# A helical minibinder against a CBS domain protein

The target is a CBS domain-containing protein from Thalassiosirophycidae, possibly just one domain of it. The binder has 76 residues folded into four helices.

Target: MLVSGFMIPYDKVLKCEASSTVDEVLNLMTDWKVSCLVIVLDNKPTGIITKTDMCWCYRNKVPLDSQVGDIMPWTAGIKKVGCNVDRDSAAKFFEKNKVHHAVVVDDHDAPVGLISAMDIATEVAKDARAWPWNRSETGRVVPIH

Starting design: GMSAKEEKEIFKNDGKYMSKKELIEFMIKVVKRILKEYLSDEESKKQVKFWKKAAKYMTKEQLKELIKFLLFILKN

Structure prediction before any mutation:
């Protein structure tokens, strides 16, 4: 299973500007019921901010009007995976780099999606359920005869 | 309950001695902790049913490998 077969398409990913405040990001997560956003600067993904990062901000007394692009180490280290990378290679990449999310890019380094480590774990579990079935796509079971 | 660090230590020390049933039960505990962060209780129950069914088709070795990865995902 390639990453492109189970990623969230990039146009479906909720995004915020690097100039967005912590308060604005909290509101976006609450209003849209998401736990993760991609931070964008100059129309390019520069970071990934999570619900856990918001908890970190609260614990560390980060002011609500702080800009997420200025204060968050996560913007310096956005990780990318190619859309043609297989699931198991993506899992190793996540473990090696100690990240739980990555932007999926095409052969031109253009963002095409988002994946999480939990998405990978879910695909492993789906493959187990699809035995003896073909595991070509999420939500489809194709018998191998 | 148990911290992520404590769960990792239990699996490191005891995982090689666990039966398939014990491995499935351990995996489900870890999955529930991960999903608590993202999903409502009702949505989590649906996902747990999926994971329980999937686990039936796994070998002990596949379960151990998946548990290692789930523990990597698990936050404190």
């Amino acid at each position: 299973m390639l990453v492109s077969g189970f990623m969230i398409p990039y146009d479906k990913v909720l995004k915020c500007e690097a100039s967005s405040t912590v308060d604005e990001v909290l509101n976006l997560m609450t209003d849209w019921k998401v736990s993760c956003l991609v931070i964008v600067l100059d129309n390019k993904p520069t970071g990934i901010i999570t619900k856990t990062d918001m908890c970190w901000c609260y614990r560390n007394k980060v002011p609500l009007d702080s800009q997420v692009g200025d204060i968050m180490p996560w913007t310096a280290g956005i990780k990318k995976v190619g859309c043609n990378v297989d699931r198991d290679s993506a899992a190793k990449f996540f473990e090696k780099n100690k990240v739980h999310h990555a932007v999926v890019v095409d052969d031109h380094d253009a963002p095409v999606g988002l994946i999480s480590a939990m998405d990978i774990a879910t695909e492993v579990a789906k493959d187990a359920r699809a035995w003896p079935w073909n595991r070509s796509e999420t939500g489809r079971v194709v018998p191998i005869h | 309950g148990m911290s992520a660090k404590e769960e990792k230590e239990i699996f490191k020390n005891d995982g090689k001695y666990m039966s398939k049933k014990e491995l499935i039960e351990f995996m489900i505990k870890v999955v529930k902790r991960i999903l608590k962060e993202y999903l409502s209780d009702e949505e989590s129950k649906k996902q747990v049913k999926f994971w329980k069914k999937a686990a039936k088709y796994m070998t002990k070795e596949q379960l151990k490998e998946l548990i290692k990865f789930l523990l990597f995902i698990l936050k404190n």

Binder helices 3 and 4 lie against the target's helical stretch from A117 to R129. From helix 4, binder F69 and F72 also reach the target patch around E95, while the loop after helix 2 and the binder's tail touch the edges of the site.

Every structure and binding effect here is computed, and none is measured. Each mutant is built on the working design, the best one so far, and compared with it.

## The flanking loops and helix contacts

The first mutant combines E37K, Y38R, L66F and K75N. Binder E37 makes a backbone hydrogen bond with target K51, Y38 touches target S35, L66 rests on target A121 and V124, and K75 hydrogen-bonds to target T52. Predicted binding is weaker. F66 keeps the leucine's partners, but both hydrogen bonds vanish and R38 only grazes target M118, so the loops may be responsible.

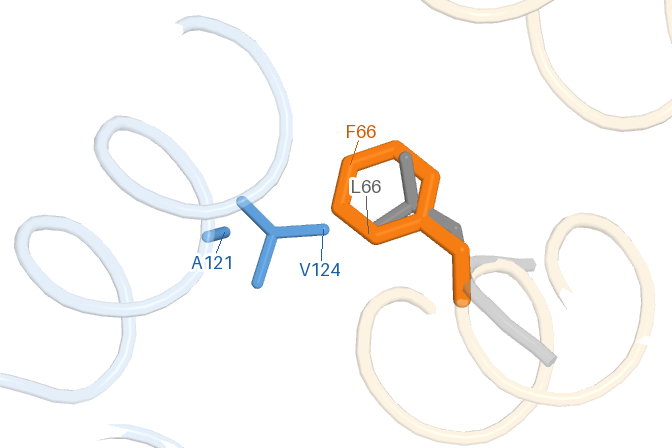
L66F beside target A121 and V124, with the old side chain gray, the new one orange and target residues blue. In every panel, a dashed line is a polar contact in that particular model; a bond that most other predictions lack is treated as absent in the text.

Next come Y38S, W51L, F72H and K75T. Besides the loop contacts, these involve binder W51, which covers target M118, A121, T122 and A125, and F72, which lies against target F94, E95, K98 and H100. Predicted binding is much weaker. The binder shifts, L51 hardly reaches the target, and H72 holds only target E95. Shrinking two large aromatics probably leaves too little surface buried.

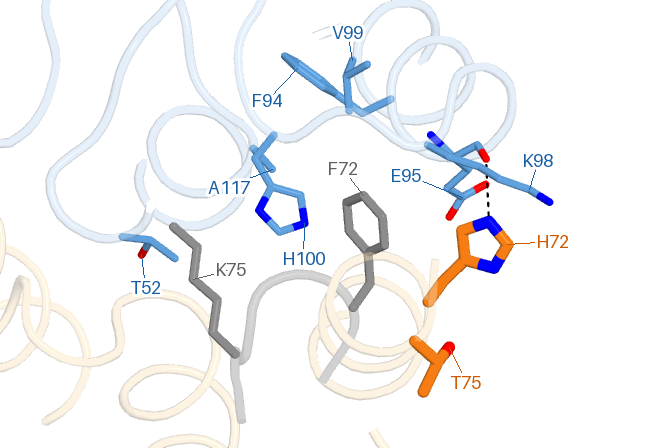
F72H and K75T with target T52, F94, E95, K98 and H100.

Y38H, Y57M and L70I replace the residues touching target S35, the A128–R129 pair and M118, respectively. The result is weaker predicted binding. H38 and M57 merely brush the target, and I70 loses hold of it. Isoleucine branches closer to the backbone than leucine, which may spoil its reach.

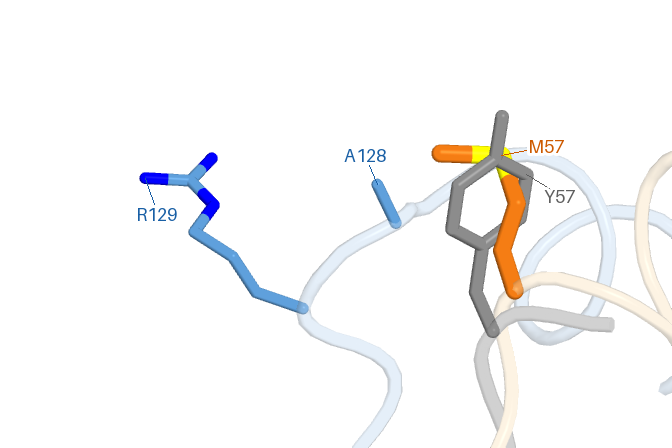
Y57M near target A128 and R129.

E37D, K53R and F72Y are all conservative. Binder E37 bonds to target K51, K53 skims target R129, and F72 occupies the patch beside target F94. Even so, predicted binding weakens. Y72 keeps the ring's neighbors and hydrogen-bonds to the backbone of target F94 and V99, but the bonds to target H100 and K51 disappear, and binder K75 lets go. The new polar contacts apparently do not repay those losses.

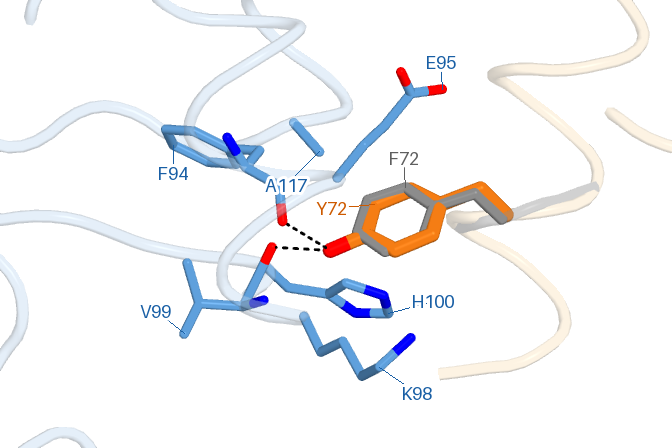
F72Y among target F94, E95, K98, V99 and H100.

## The hydrophobic face of helices 3 and 4

The mutant F50L, A54L, F69N alters both helices. Binder F50 and A54 meet target A125 and R129, while F69 nestles among target A91, E95, A117, I120 and A121. Predicted binding is far weaker, and the model cannot place the binder reliably. A small polar amide is probably a poor substitute for a ring in this largely nonpolar hollow, though the helix 3 replacements may also contribute.

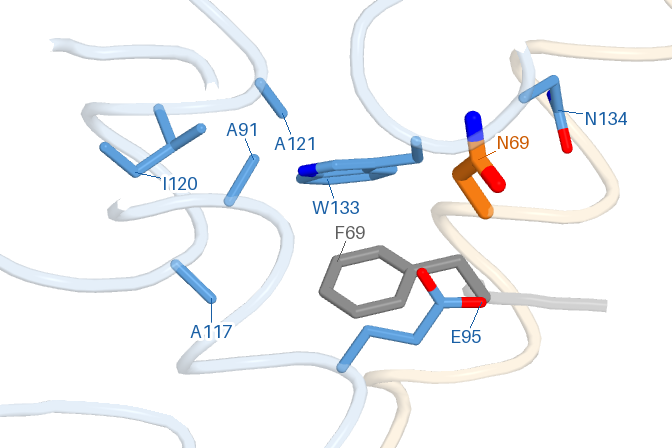
F69N with target A91, E95, A117, I120 and A121.

F50M, Y57W, F69L and L70M keep hydrophobic side chains at the positions facing target A125, A128, the A117 hollow and M118. Predicted binding again falls steeply, with no dependable binding mode. This suggests that the surface needs particular shapes as well as hydrophobicity.

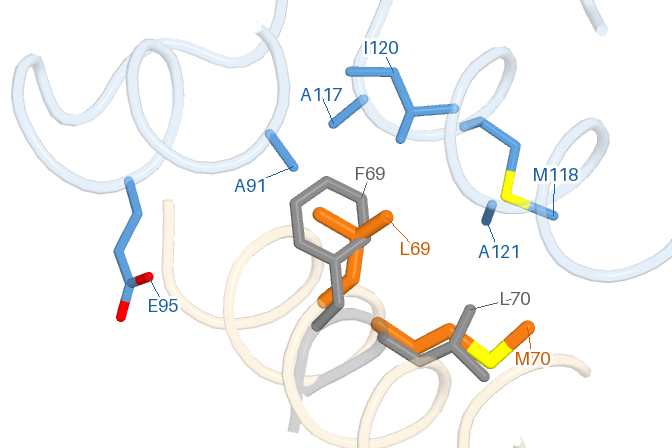
F69L and L70M near target A91, A117, M118 and A121.

A54F, L70F and F72Y add bulk opposite target A125, M118 and F94, respectively. This mutant has much weaker predicted binding and no well-defined complex. An alanine facing another alanine lets helices approach closely, so a ring at binder position 54 could wedge them apart.

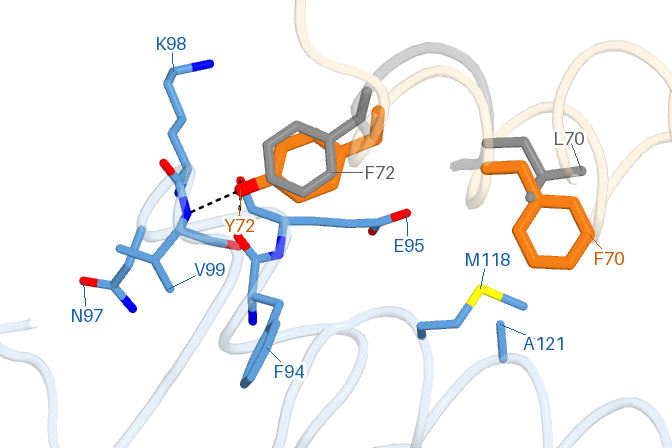
F72Y and L70F with target F94, E95, K98, M118 and A121.

## The interface rim and its surroundings

Consider A4P, E37R, Y57G and Q62F. Binder A4 and Q62 have no lasting hold on the target, E37 bonds to target K51, and Y57 leans on target A128 and R129. Predicted binding is stronger, and this becomes the working design, with all four replacements carried forward.

F62, on helix 4, now lies against target V124 and A128, and binder L66 and F69 gain contact with target W133. This extended hydrophobic patch plausibly outweighs the lost hydrogen bonds to target K51 and T52. Removing the tyrosine may also make room for the new ring, but no mutant separates these effects.

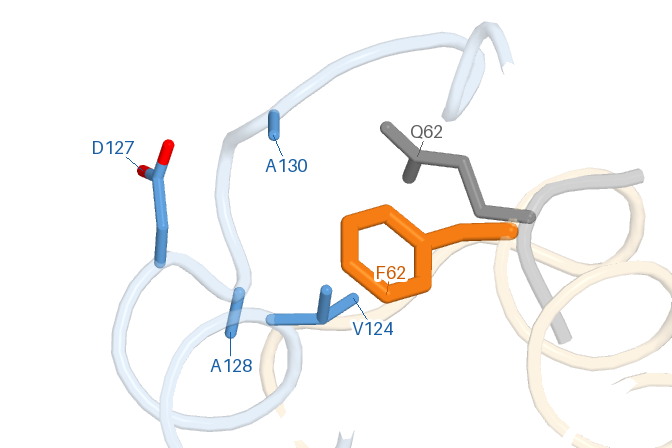
Q62F beside target V124, D127, A128 and A130.

F50L, L66G and L70Y act on this new background. Binder F50 touches target T122, A125 and K126, L66 spans target A121, V124, A125 and W133, and L70 meets target M118. Predicted binding drops sharply, leaving the binder's placement uncertain. Glycine removes a central side chain and tends to destabilize helices, either of which could matter.

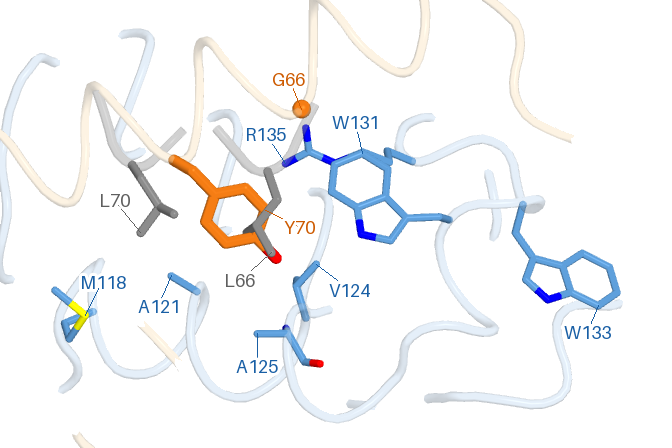
L70Y and L66G with target M118, A121, V124, A125 and W133.

I10L, E25Q, K29E and T59S replace binder residues that make no persistent target contact. Predicted binding is essentially unchanged, and the working design stays. The new side chains also remain clear of the target, which probably explains why even a charge reversal is tolerated.

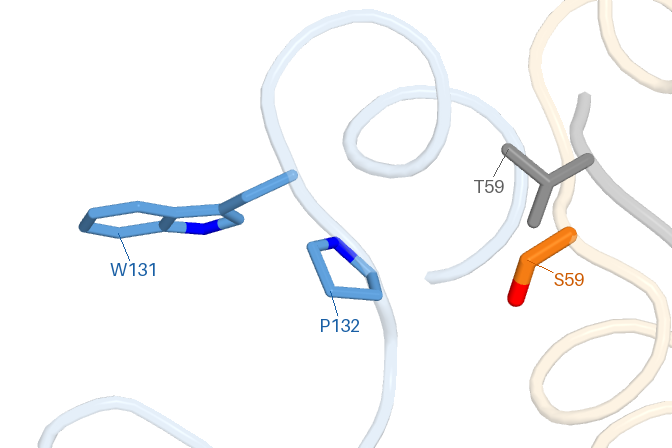
T59S near target W131 and P132.

Another mutant carries D14Y, W51F, G57K and F62K. Binder D14 is off the interface, W51 covers target M118 through A125, G57 grazes target A128, and F62 rests on target V124 and A128. Predicted binding is far weaker. F51 keeps the tryptophan's partners, and K62 hydrogen-bonds to the backbone of target V124 and D127. However, binder M58 loses target A128 and L66 loses target W133, suggesting that the lysines disrupt the hydrophobic rim.

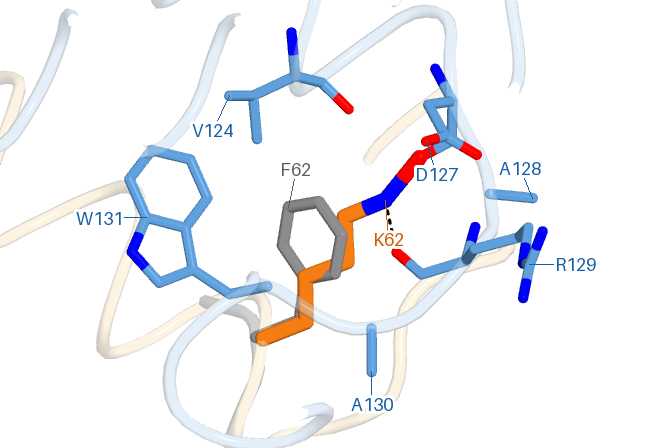
F62K with target V124, D127, A128 and A130.

## Around the middle of helix 4

A54F, L66Y and I73H replace binder residues that sit against target A125, the A121–V124 surface and the A117–M118 pair, respectively. Much weaker predicted binding follows, without a trustworthy arrangement of the two chains. Crowding at position 54 and polar groups on a nonpolar face are both plausible causes.

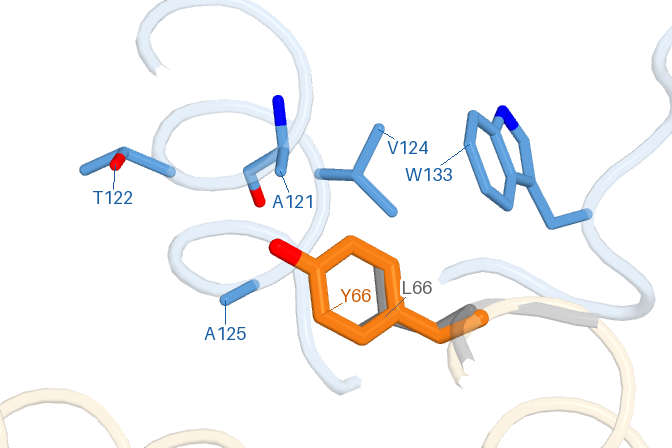
L66Y, overlaid on the working design's pose, near target A121, V124, A125 and W133.

Now take M58F, K68F, F69V and L70I. Binder M58 touches target A125 and A128, K68 brushes target R135, F69 fills its hollow, and L70 contacts target M118. Predicted binding weakens greatly, and no clear docking emerges. Valine is probably too short to stand in for F69, and both valine and isoleucine favor helices less than leucine does.

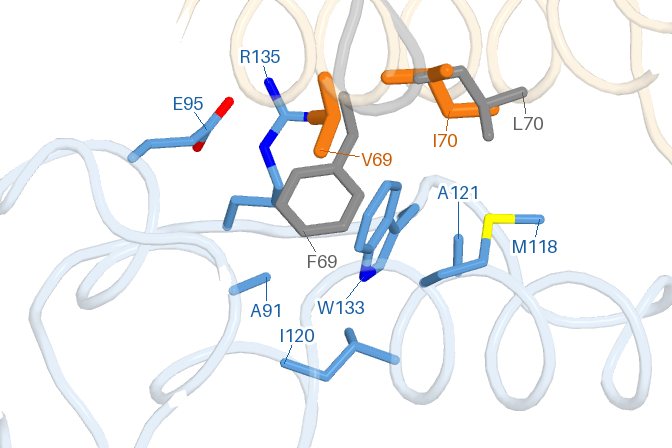
F69V and L70I, laid onto the working design's pose, with target A91, M118, I120 and A121.

Y38L, A54S, M58I and L66S change the contacts with target S35, A125, A128 and V124. Here too predicted binding is far weaker, and the complex is unresolved. The serines would bring hydroxyls to a nonpolar surface, likely without good hydrogen-bond partners.

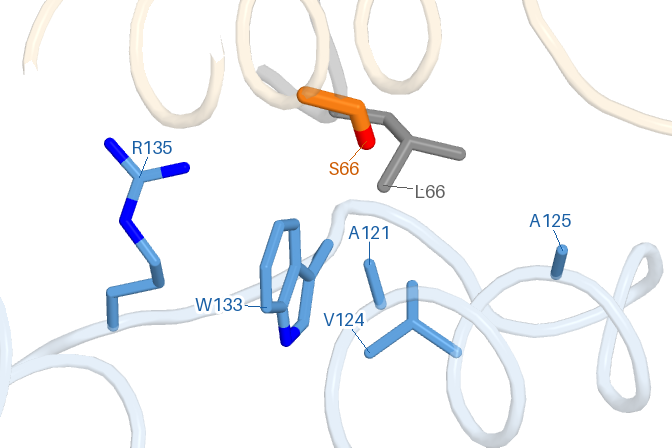
L66S, superposed on the working design's pose, beside target A121, V124, A125 and W133.

L66F, L70K, F72L and I73V rework helix 4 where it meets target V124, M118, F94 and A117, respectively. The predicted loss of binding is large, with no convincing placement. Burying a charge at position 70 while shortening the side chains at 72 and 73 could loosen this end of the helix.

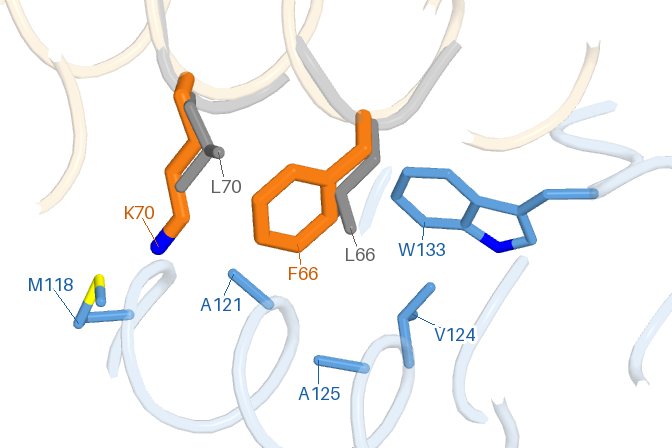
L66F and L70K, overlaid on the working design's pose, near target M118, A121, V124 and A125.

The next mutant joins L66F with E7L and I28P. Binder L66 touches target A121, V124, A125 and W133, whereas E7 and I28, in helices 1 and 2, make no regular target contact. Predicted binding strengthens, and all three replacements enter the working design.

The binder settles differently. F66 lies on target A121 and V124, and binder F50 gains contact and a backbone hydrogen bond with target R129. Meanwhile, binder W51 and Y38 lose contacts, and K53 comes near the like-charged target R129. These exchanges do not clearly explain the gain. L66F also appeared in mutants with weaker predicted binding, so its value may depend on context, or the proline may contribute by reshaping helix 2.

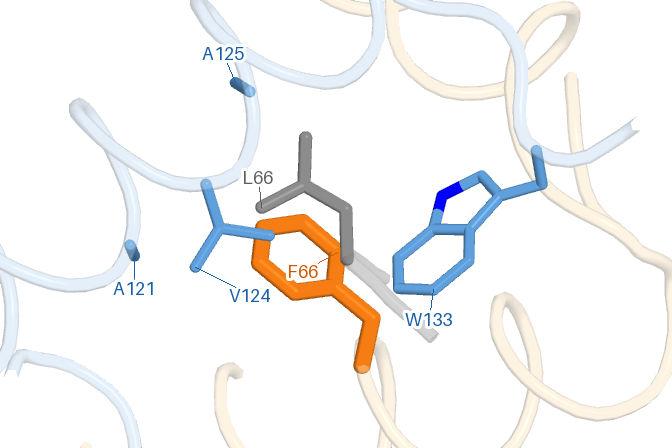
L66F with target A121, V124, A125 and W133.

## Helix 3 and the neighboring charges

W51Y, G57K, F62K and K64R follow. Binder W51 now touches target M118 and A125, G57 shares a backbone hydrogen bond with target W133, F62 meets target V124, and K64 is free of the target. Predicted binding is weaker. The binder moves and Y51 gains a hydrogen bond to target T122, but the W133 bond is lost and K62 lands near target R87. Repulsion there, together with the missing ring, is a likely cost.

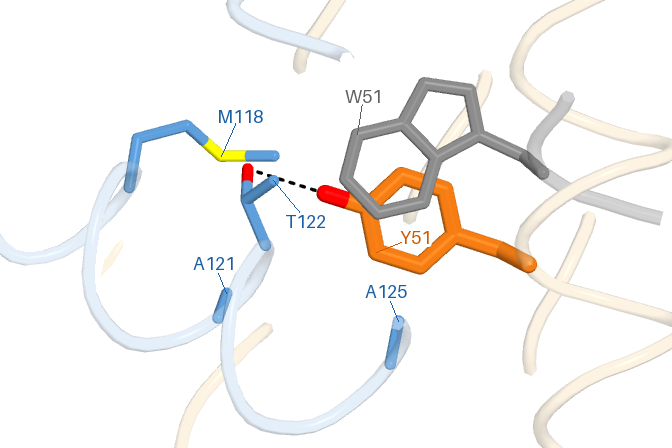
W51Y beside target M118, A121, T122 and A125.

A54D, F69H and F72Y add polarity where the binder meets target A125 and R129, the A117 hollow, and the F94 patch. Predicted binding declines steeply, and the binder finds no reliable position. Aspartate might seem suited to target R129, but beside target A125 it would probably shed its water without compensation.

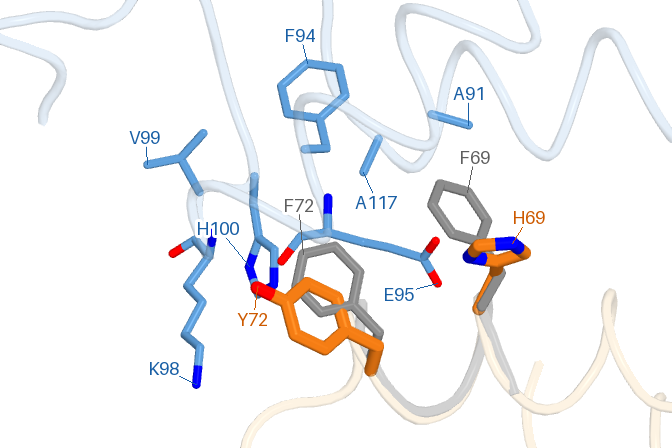
F72Y and F69H, laid onto the working design's pose, with target A91, F94, E95, H100 and A117.

In Q47K, W51F and K68R, only binder W51 starts with firm contacts, to target M118 and A125. Predicted binding stays about level, and the working design is retained. F51 also reaches target A121 and T122, R68 forms a salt bridge with target E95, and K75 regains its bond to target T52. These gains may be offset as binder I34 leaves target M118 and F50 loses its hydrogen bond.

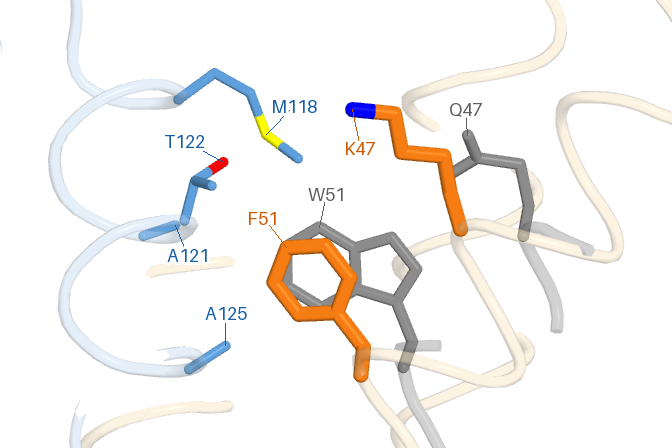
W51F and Q47K with target M118, A121, T122 and A125.

## What this target wants from a binder

The best design carries A4P, E7L, I28P, E37R, Y57G, Q62F and L66F. Its interface is modelled with confidence, and its predicted binding is stronger than that of the starting design.

Final design: GMSPKELKEIFKNDGKYMSKKELIEFMPKVVKRILKRYLSDEESKKQVKFWKKAAKGMTKEFLKEFIKFLLFILKN

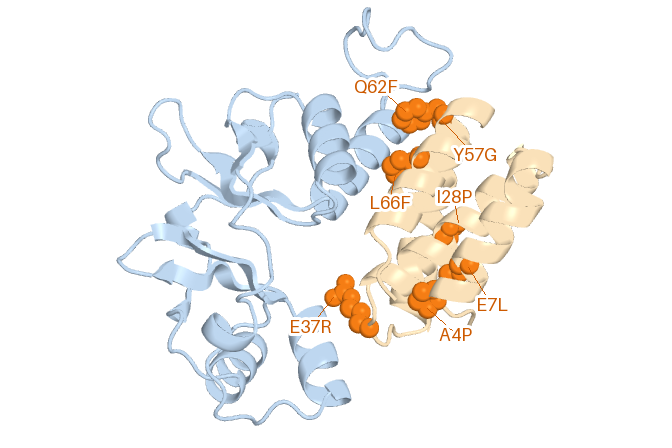
The final complex, with the target pale blue, the binder pale orange and side chains that differ from the start as orange spheres.

Because replacements always came in groups, preferences at single positions are inferences. The predictions favor a continuous hydrophobic face on binder helices 3 and 4. Phenylalanine suits binder position 69 in the hollow by target A117, position 72 beside target F94 and H100, and position 50 against target A125 and R129. Phenylalanines at 62 and 66 extend that face across target V124, although leucine also serves at 66.

Opposite target M118, the predictions favor an aromatic at binder position 51, either tryptophan or phenylalanine, and isoleucine at 73, with leucine retained at 70. Toward target A125 and A128, they favor alanine at 54, glycine at 57 and methionine at 58.

The changes to avoid are bulk or polarity at binder position 54, smaller or polar side chains at 66, 69 and 72, and paired lysines at 57 and 62. An added hydrogen bond or salt bridge does not ensure stronger predicted binding on this target, where close nonpolar fit appears to matter most.